# Design review: a minibinder against a Nostoc low-complexity protein

The starting design is a helical minibinder of 76 residues that lies across the loops of a low-complexity protein from Nostoc, or possibly one domain of it.

Target sequence: MDAEELLRRYANGDRDFTRVDLSNANLSRTDLRGINLSRAYLDGANLMDANLSGACLVGTHFEATEMINTDLRQANLSNSHLSADLSGANLSGADLNRADLYSASLENALLIGADLSYAKLEAAIFDGANLSYANLTGSTDGHVNDAILDRTIMWDGSIGNN

Starting binder sequence: SKEAELEKAIGRAVQALRKIKSHPEKGIDEESLKHFNDVRDFVKKNGHSLFDSLIEKHSEYLSEEEIEYLEKLVNQ

Modelled complex:
């Protein structure tokens, strides 16, 4: 499926795009609020400045996806594969439970109140990110000291503040 | 810490490798070269021990091609 077909169907009220292959698709600056892309392939896709707030993205593949400044507020990204460029993305209130964020760039991302419990955070870049009220319970060790921590639940269950 | 610094540098380099693989027609940009050079320069200054340890720790996330590239990079 290409971006033109997706956008046509979305404009017609379709929301179920589970398991579609959108690898390398250009979806920059698009409105995709509430779309269901669960288990879809978006590897190498461009989602810069797109609006995916409230989207269902469970188990979705985002390897090398450009997600700079993408709006992902309240999205369900549980079990997703997020080795992606999420710089400046808004992930506030997102469900990232058990997400694989290996090597992800989250520089300056908003993760306020996000659920990162049991996520894989090795090599992820959190510099300048806002992790206030985020839940990192059971996550692997991400180097989060250069992020904003305010009542953040850390991987060991302790409360982080800086 | 030196571990945090190198692990972040490896992360940026891996992201660059995956971007290049997804869009080979675009070639290698200056930002990607900087990320590769940061890993090489760190290992040149500080030795291979920490790099070898981190590659082993991260091996489940990395392809054989990515590992080979990173190893060649630090031996330049």
């Amino acid at each position: 499926m290409d971006a033109e077909e997706l956008l046509r169907r979305y404009a017609n009220g379709d929301r179920d795009f589970t398991r579609v292959d959108l690898s390398n698709a250009n979806l920059s600056r698009t409105d995709l609020r509430g779309i269901n892309l669960s288990r879809a392939y978006l590897d190498g896709a461009n989602l810069m400045d797109a609006n995916l707030s409230g989207a269902c993205l469970v188990g979705t593949h985002f390897e090398a996806t450009e997600m700079i400044n993408t709006d992902l507020r309240q999205a369900n990204l549980s079990n997703s594969h997020l080795s992606a460029d999420l710089s400046g993305a808004n992930l506030s209130g997102a469900d990232l439970n058990r997400a694989d964020l290996y090597s992800a760039s989250l520089e300056n991302a908003l993760l306020i109140g996000a659920d990162l419990s049991y996520a894989k955070l090795e090599a992820a870049i959190f510099d300048g990110a806002n992790l206030s009220y985020a839940n990192l319970t059971g996550s692997t060790d991400g180097h989060v000291n250069d992020a904003i921590l305010d009542r953040t639940i850390m991987w060991d269950g302790s409360i982080g503040n800086n | 810490s030196k571990e945090a610094e190198l692990e972040k540098a490896i992360g940026r380099a891996v992201q660059a490798l995956r971007k290049i693989k997804s869009h080979p027609e675009k070639g290698i940009d200056e930002e990607s070269l900087k990320h590769f050079n940061d890993v090489r320069d760190f290992v040149k200054k500080n030795g291979h021990s920490l790099f070898d340890s981190l590659i082993e720790k991260h091996s489940e996330y990395l392809s054989e091609e990515e590992i080979e590239y990173l190893e060649k990079l630090v031996n330049q």

Helix 1 of the binder supplies most of the interface. At one end, its A4 and E7 meet the target's H143, while its K8 and R12 pair with acidic side chains. Further along, the binder's V14, Q15 and R18 face the target's S103, S83 and E63. A second binder patch, H58 and Y61 in helix 3 with L62 just beyond, gathers around the target's Y102.

All structures and effects here are computed, by predicting each complex and comparing the interfaces, and none is measured. Each trial alters the template, meaning the best design so far, and every substitution is in the binder.

## Trial 1: K8R

The binder's K8, in helix 1, lies against the target's I125 and forms salt bridges with its D127 and D146. K8R is predicted to be deleterious, and the template stays. Arginine keeps I125 and D146 but loses D127. The charge is unchanged, so lysine's compact amine probably fits between the aspartates better than a broad guanidinium group.

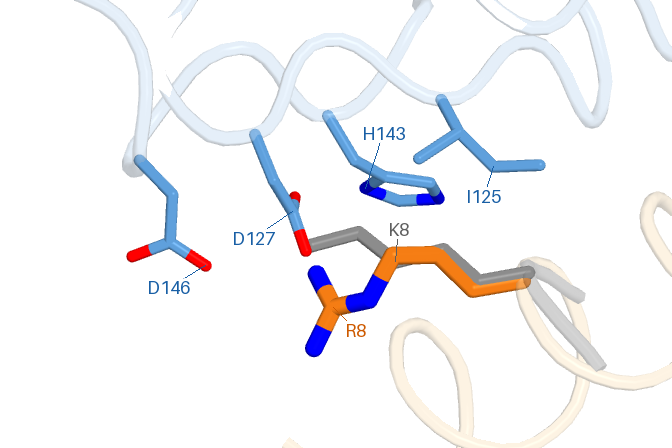
K8R beside the target's I125, D127 and D146, with the old side chain gray, the new one orange and target residues blue. Throughout, dashed lines are the polar contacts of just the one model drawn; the text goes by what most predictions agree on, which may be fewer bonds.

## Trial 2: E7K + R18K + L62V

In helix 1, E7 touches the target's A123 and hydrogen-bonds to its H143, while R18 rests against the target's E63 and hydrogen-bonds to its S83. The binder's L62 contacts the target's Y102. The modelled interface deteriorates sharply, and the variant is dropped. It cannot be placed reliably on the target, so there are no new contacts to read. The charge reversal, the shorter cation and the smaller hydrophobic residue could each contribute.

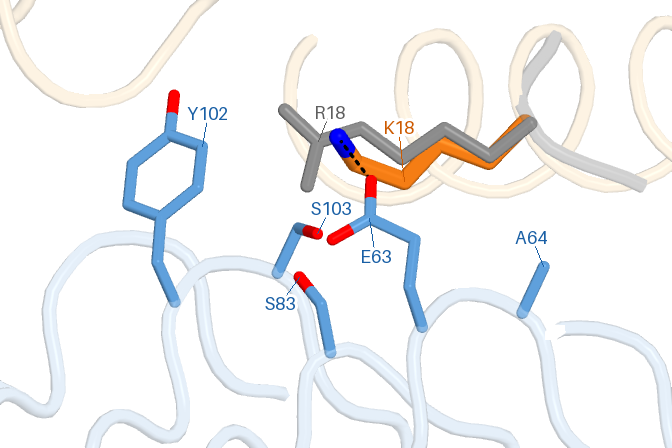
R18K with the target's E63, S83, Y102 and S103.

## Trial 3: A4S + Q15R + H58Q

The binder's A4 touches the target's H143, Q15 hydrogen-bonds to the target backbone at S83 and S103, and H58 hydrogen-bonds to the target's Y102. This variant is predicted to bind worse and is set aside. Serine and glutamine preserve the contacts at their positions. R15 spreads over the target's S83, A84 and S103 to S105 but gives up the S83 backbone bond. Its bulk may suit that spot poorly, though this trial cannot separate the substitutions.

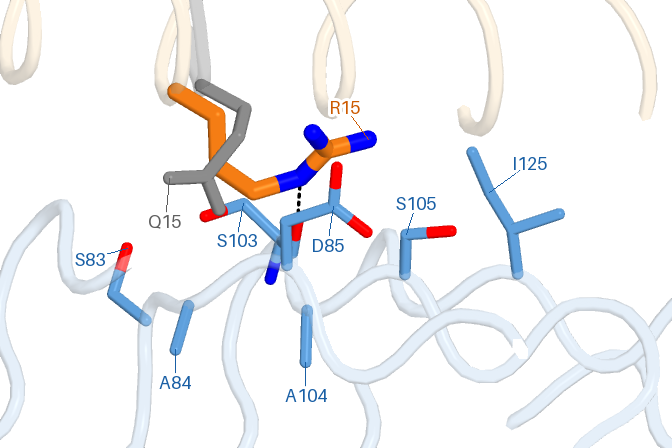
Q15R among the target's S83, A84, D85, S103 and S105.

## Trial 4: E7D

This substitution shortens the binder's E7, which contacts the target's A123 and H143, by one methylene. The change is predicted to be strongly deleterious, so glutamate stays. Aspartate keeps the same partners and the H143 hydrogen bond, leaving the loss unexplained by contacts. Its shorter reach or weaker helix propensity may be responsible.

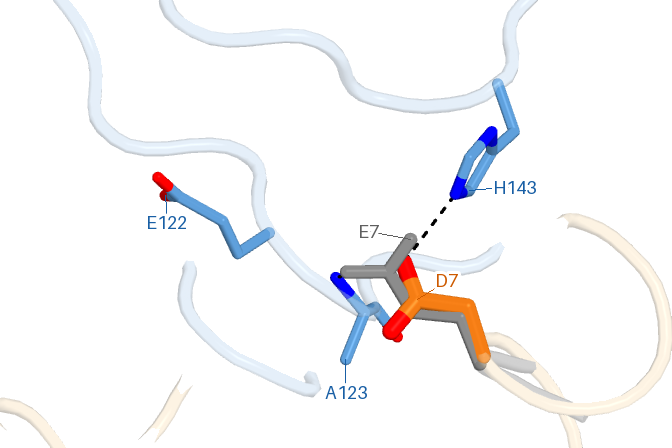
E7D near the target's E122, A123 and H143.

## Trial 5: E7I + R18D + K19H

All three sites are in helix 1. E7 bonds to the target's H143 and R18 to its S83, while K19 only grazes its A64 and E66. Predicted binding is far worse, and the template is unchanged. No dependable arrangement of the complex emerges. Isoleucine cannot hydrogen-bond through its side chain, and D18 would bring a negative charge toward the target's E63, but neither effect is isolated.

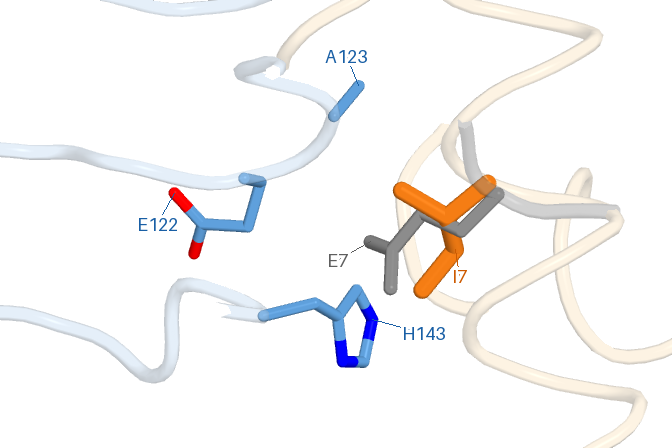
E7I, laid onto the template's pose, with the target's E122, A123 and H143.

## Trial 6: L62G

L62 sits in the binder loop after helix 3, against the target's Y102. With glycine there, the modelled interface deteriorates, and leucine is retained. G62 hardly reaches the ring. The binder's V14 and R18 now touch Y102, and R18 gains a salt bridge with the target's E63, yet these apparently cannot replace leucine's hydrophobic cover.

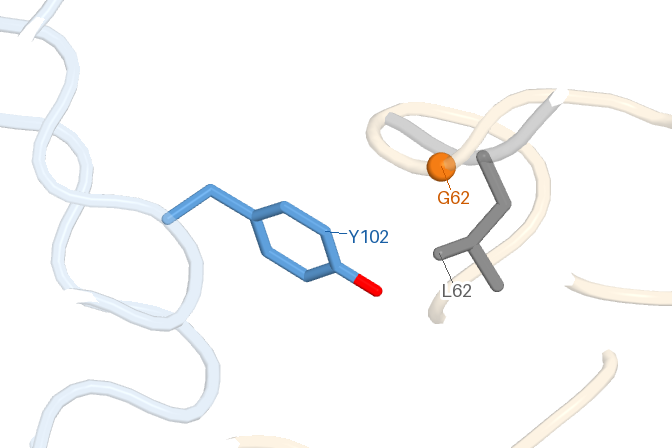
L62G next to the target's Y102.

## Trial 7: E7M + E60D + Y61R

The binder's E7 bonds to the target's H143. In helix 3, E60 brushes the target's K120, and Y61 lies against its Y102, K120 and E122, hydrogen-bonding to the last. The combination is predicted to be highly deleterious and is discarded. M7 loses H143, and D60 has no lasting contact. R61 keeps Y102 and pairs with the target's D100, but loses E122 and puts positive charge near K120. Either the lost hydrogen bonds or that repulsion could outweigh the new salt bridge.

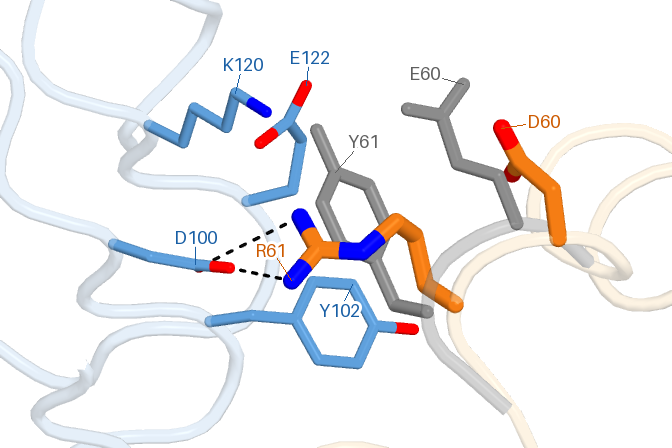
Y61R and E60D with the target's D100, Y102, K120 and E122.

## Trial 8: A4S + H58Q + I67K

The binder's A4 touches the target's H143 and its H58 bonds to the target's Y102, while I67, in helix 4, has no persistent contact. The set is predicted to be neutral and is not adopted. S4 and Q58 preserve their contacts, and K67 stays off the interface. Since A4S and H58Q are tolerated here, Q15R becomes the likeliest cause of the loss in trial 3.

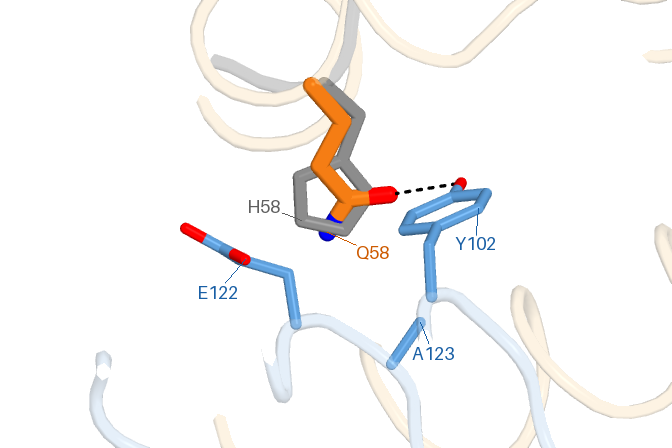
H58Q with the target's Y102, E122 and A123.

## Trial 9: R18M

The binder's R18 rests against the target's E63 and hydrogen-bonds to its S83. With methionine in its place, the design is predicted to bind much worse, and arginine remains. The model finds no convincing placement for the binder. Methionine is long but uncharged and cannot donate a hydrogen bond, which suggests that arginine's polar head helps position helix 1.

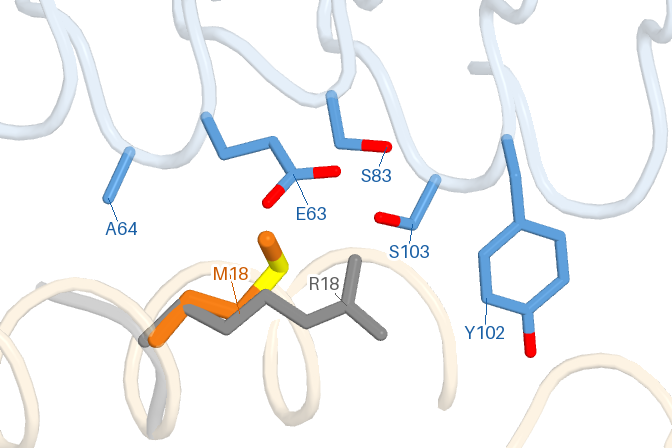
R18M with the target's E63, S83, Y102 and S103.

## Trial 10: A16S + S22H + E64D

The binder's A16 in helix 1 and E64 in helix 4 make no sustained contact. Its S22, at the end of helix 1, only skims the target's N24, G44, E63 and A64. The modelled interface improves, and all three substitutions enter the template. H22 reaches the target's D43 and G44 and hydrogen-bonds to E63, which also gains a salt bridge from the binder's K21. S16 and D64 remain out of contact. Histidine bridging a gap that serine leaves open is the likeliest explanation, although it is not tested alone.

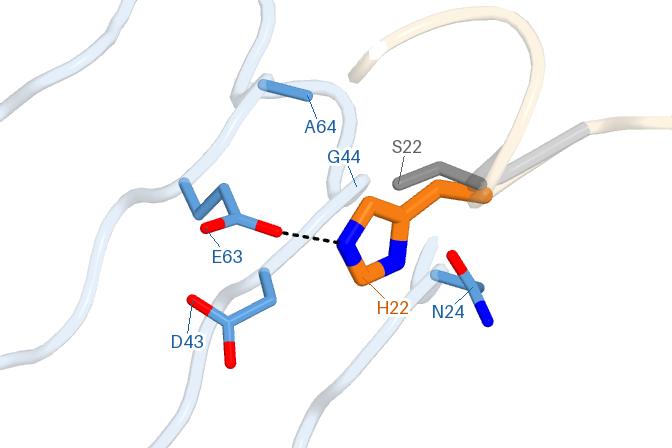
S22H among the target's N24, D43, G44, E63 and A64.

## Trial 11: Q15L

In the new template, the binder's Q15 hydrogen-bonds to the target backbone at S83, A84 and S103. Q15L is predicted to be beneficial and is carried forward. Leucine gives up those bonds and settles against the target's A84 and D85. The binder's K19 now touches D85 and forms a salt bridge with the target's E66. A medium-sized nonpolar side chain may fit here at a lower desolvation cost than glutamine or arginine, while letting K19 engage.

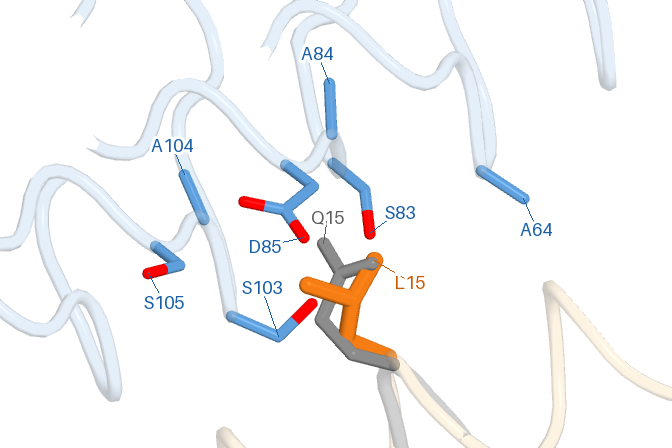
Q15L with the target's S83, A84, D85 and S103.

## Trial 12: E7D + I10D + R12M

In helix 1, E7 now bonds to the target's A123 backbone as well as its H143. I10 lightly touches the target's Y102, and R12 lies on its I125 and pairs with its E107 and D127. The variant is predicted to bind worse and is not kept. D7 loses the backbone bond, and D10 makes no stable contact. M12 touches the target's S105 and I125 but cannot form salt bridges. The binder's H58 also loses its bond to Y102, so the cost may be shared among several changes.

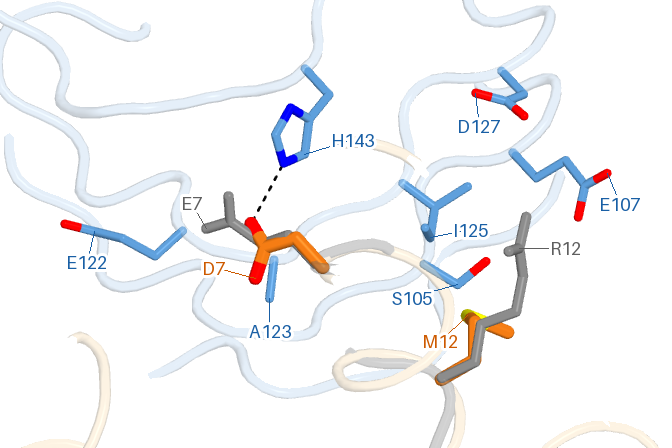
E7D and R12M with the target's E107, A123, I125, D127 and H143.

## Trial 13: E7N + L15V + Y61E

The binder's E7 bonds to the target's A123 and H143, L15 covers the target's A84 and D85, and Y61 spans the target's Y102, K120 and E122. Together the substitutions cause a large deterioration in the modelled interface, and the template holds. N7 loses its hydrogen bonds. V15 touches the target's S103 instead, and the binder's K19 lets go of E66 and D85. E61 pairs with K120 but sits near the like-charged D100. Mirroring trial 7, this suggests that either charge at binder position 61 meets a repelling neighbor, although neither is tested alone.

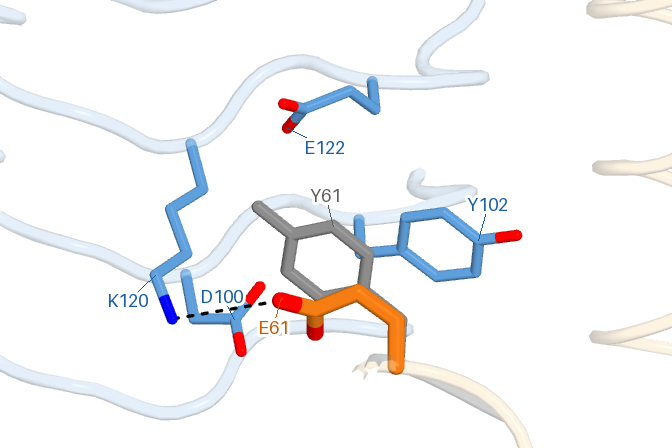
Y61E with the target's D100, Y102, K120 and E122.

## Trial 14: R18H

The binder's R18 still contacts the target's E63 and S83. Histidine here is predicted to be strongly deleterious and is rejected. H18 keeps E63 but loses the S83 hydrogen bond, and the binder's E7 loses its bond to the target's A123 backbone. Taken with the methionine result, this suggests a need for both reach and a charged hydrogen-bond donor.

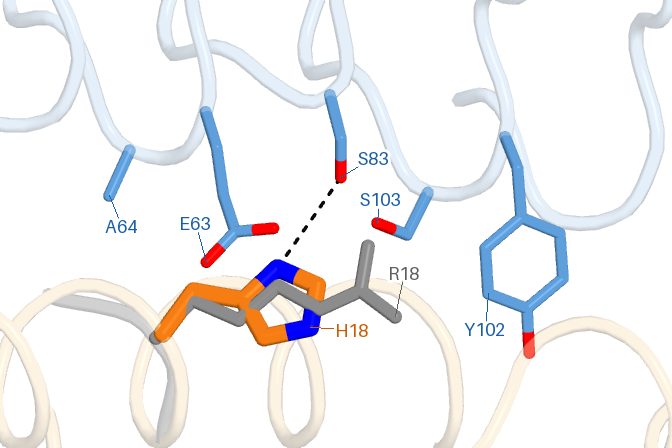
R18H with the target's E63, S83, Y102 and S103.

## Trial 15: V14Y

V14, midway along helix 1, sits against the target's S103. The tyrosine variant is predicted to bind far worse, so valine stays. Y14 adds contact with the target's Y102, and the binder's R18 gains a salt bridge with E63. However, the binder's E7, R18 and K19 lose their bonds to the target's A123, S83 and E66, respectively. Losses spread this widely suggest that the large ring displaces the helix.

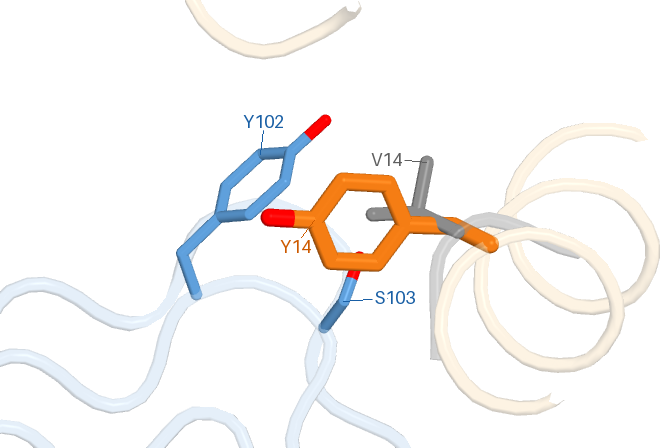
V14Y beside the target's Y102 and S103.

## Trial 16: G11A + R12N + H58L

The binder's G11 passes close to the target's S103 and A123, R12 pairs with the target's E107 and D127, and H58 bonds to the target's Y102. The modelled interface deteriorates severely, and none of these substitutions is retained. The binder's position becomes too uncertain to assign contacts. An added methyl group may crowd position 11, asparagine lacks arginine's charge, and leucine cannot bond to Y102, but their shares are unknown.

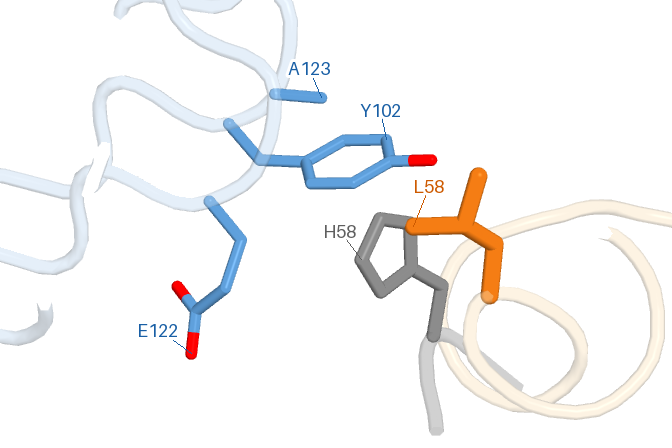
H58L with the target's Y102, E122 and A123.

## Trial 17: E7D

E7D returns on the current template, where the binder's E7 bonds to both the target's H143 and its A123 backbone. It is again predicted to be deleterious, though less so than in trial 4, and is not adopted. D7 holds H143, which the binder's K8 now also touches, but loses the backbone bond. This fits the idea that glutamate's extra length matters.

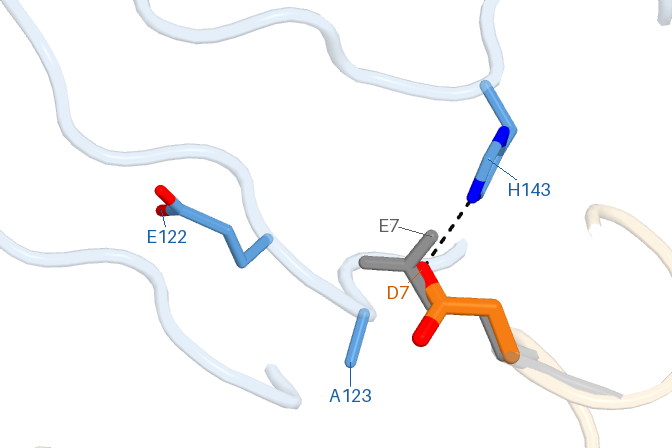
E7D with the target's E122, A123 and H143.

## The final design and what the target wants

The best design comes from trial 11 and carries Q15L + A16S + S22H + E64D. Its interface is modelled with confidence, and it is predicted to bind far better than the start.

Final binder sequence: SKEAELEKAIGRAVLSLRKIKHHPEKGIDEESLKHFNDVRDFVKKNGHSLFDSLIEKHSEYLSDEEIEYLEKLVNQ

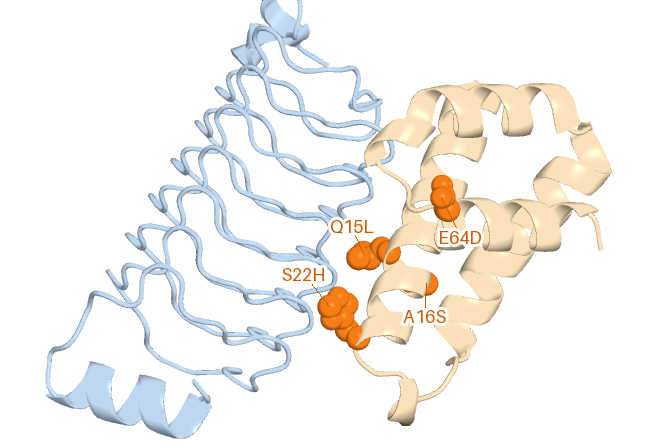
The final complex, with the target pale blue, the binder pale orange and side chains that differ from the start as orange spheres.

The predictions favor a helix that presents long basic side chains to the target's acidic loops. The binder's K8 meets the target's D127 and D146, R12 meets E107 and D127, R18 meets E63 and S83, and K19 meets E66 and D85. Binder position 7 favors glutamate, reaching the target's H143 and A123 backbone. Between these polar contacts, the models prefer a compact valine at binder position 14 and leucine at 15, with histidine at 22 probably extending the interface.

Around the target's Y102, the predictions favor a hydrogen-bonding side chain at binder position 58, tyrosine at 61 and leucine at 62. They argue against shortening E7, replacing R18, putting a large ring at 14 or stripping the side chain from 62, and, less firmly, against charge at 61. Even swaps that preserve charge, such as K8R and E7D, carry a predicted cost, so reach and shape deserve as much attention as charge.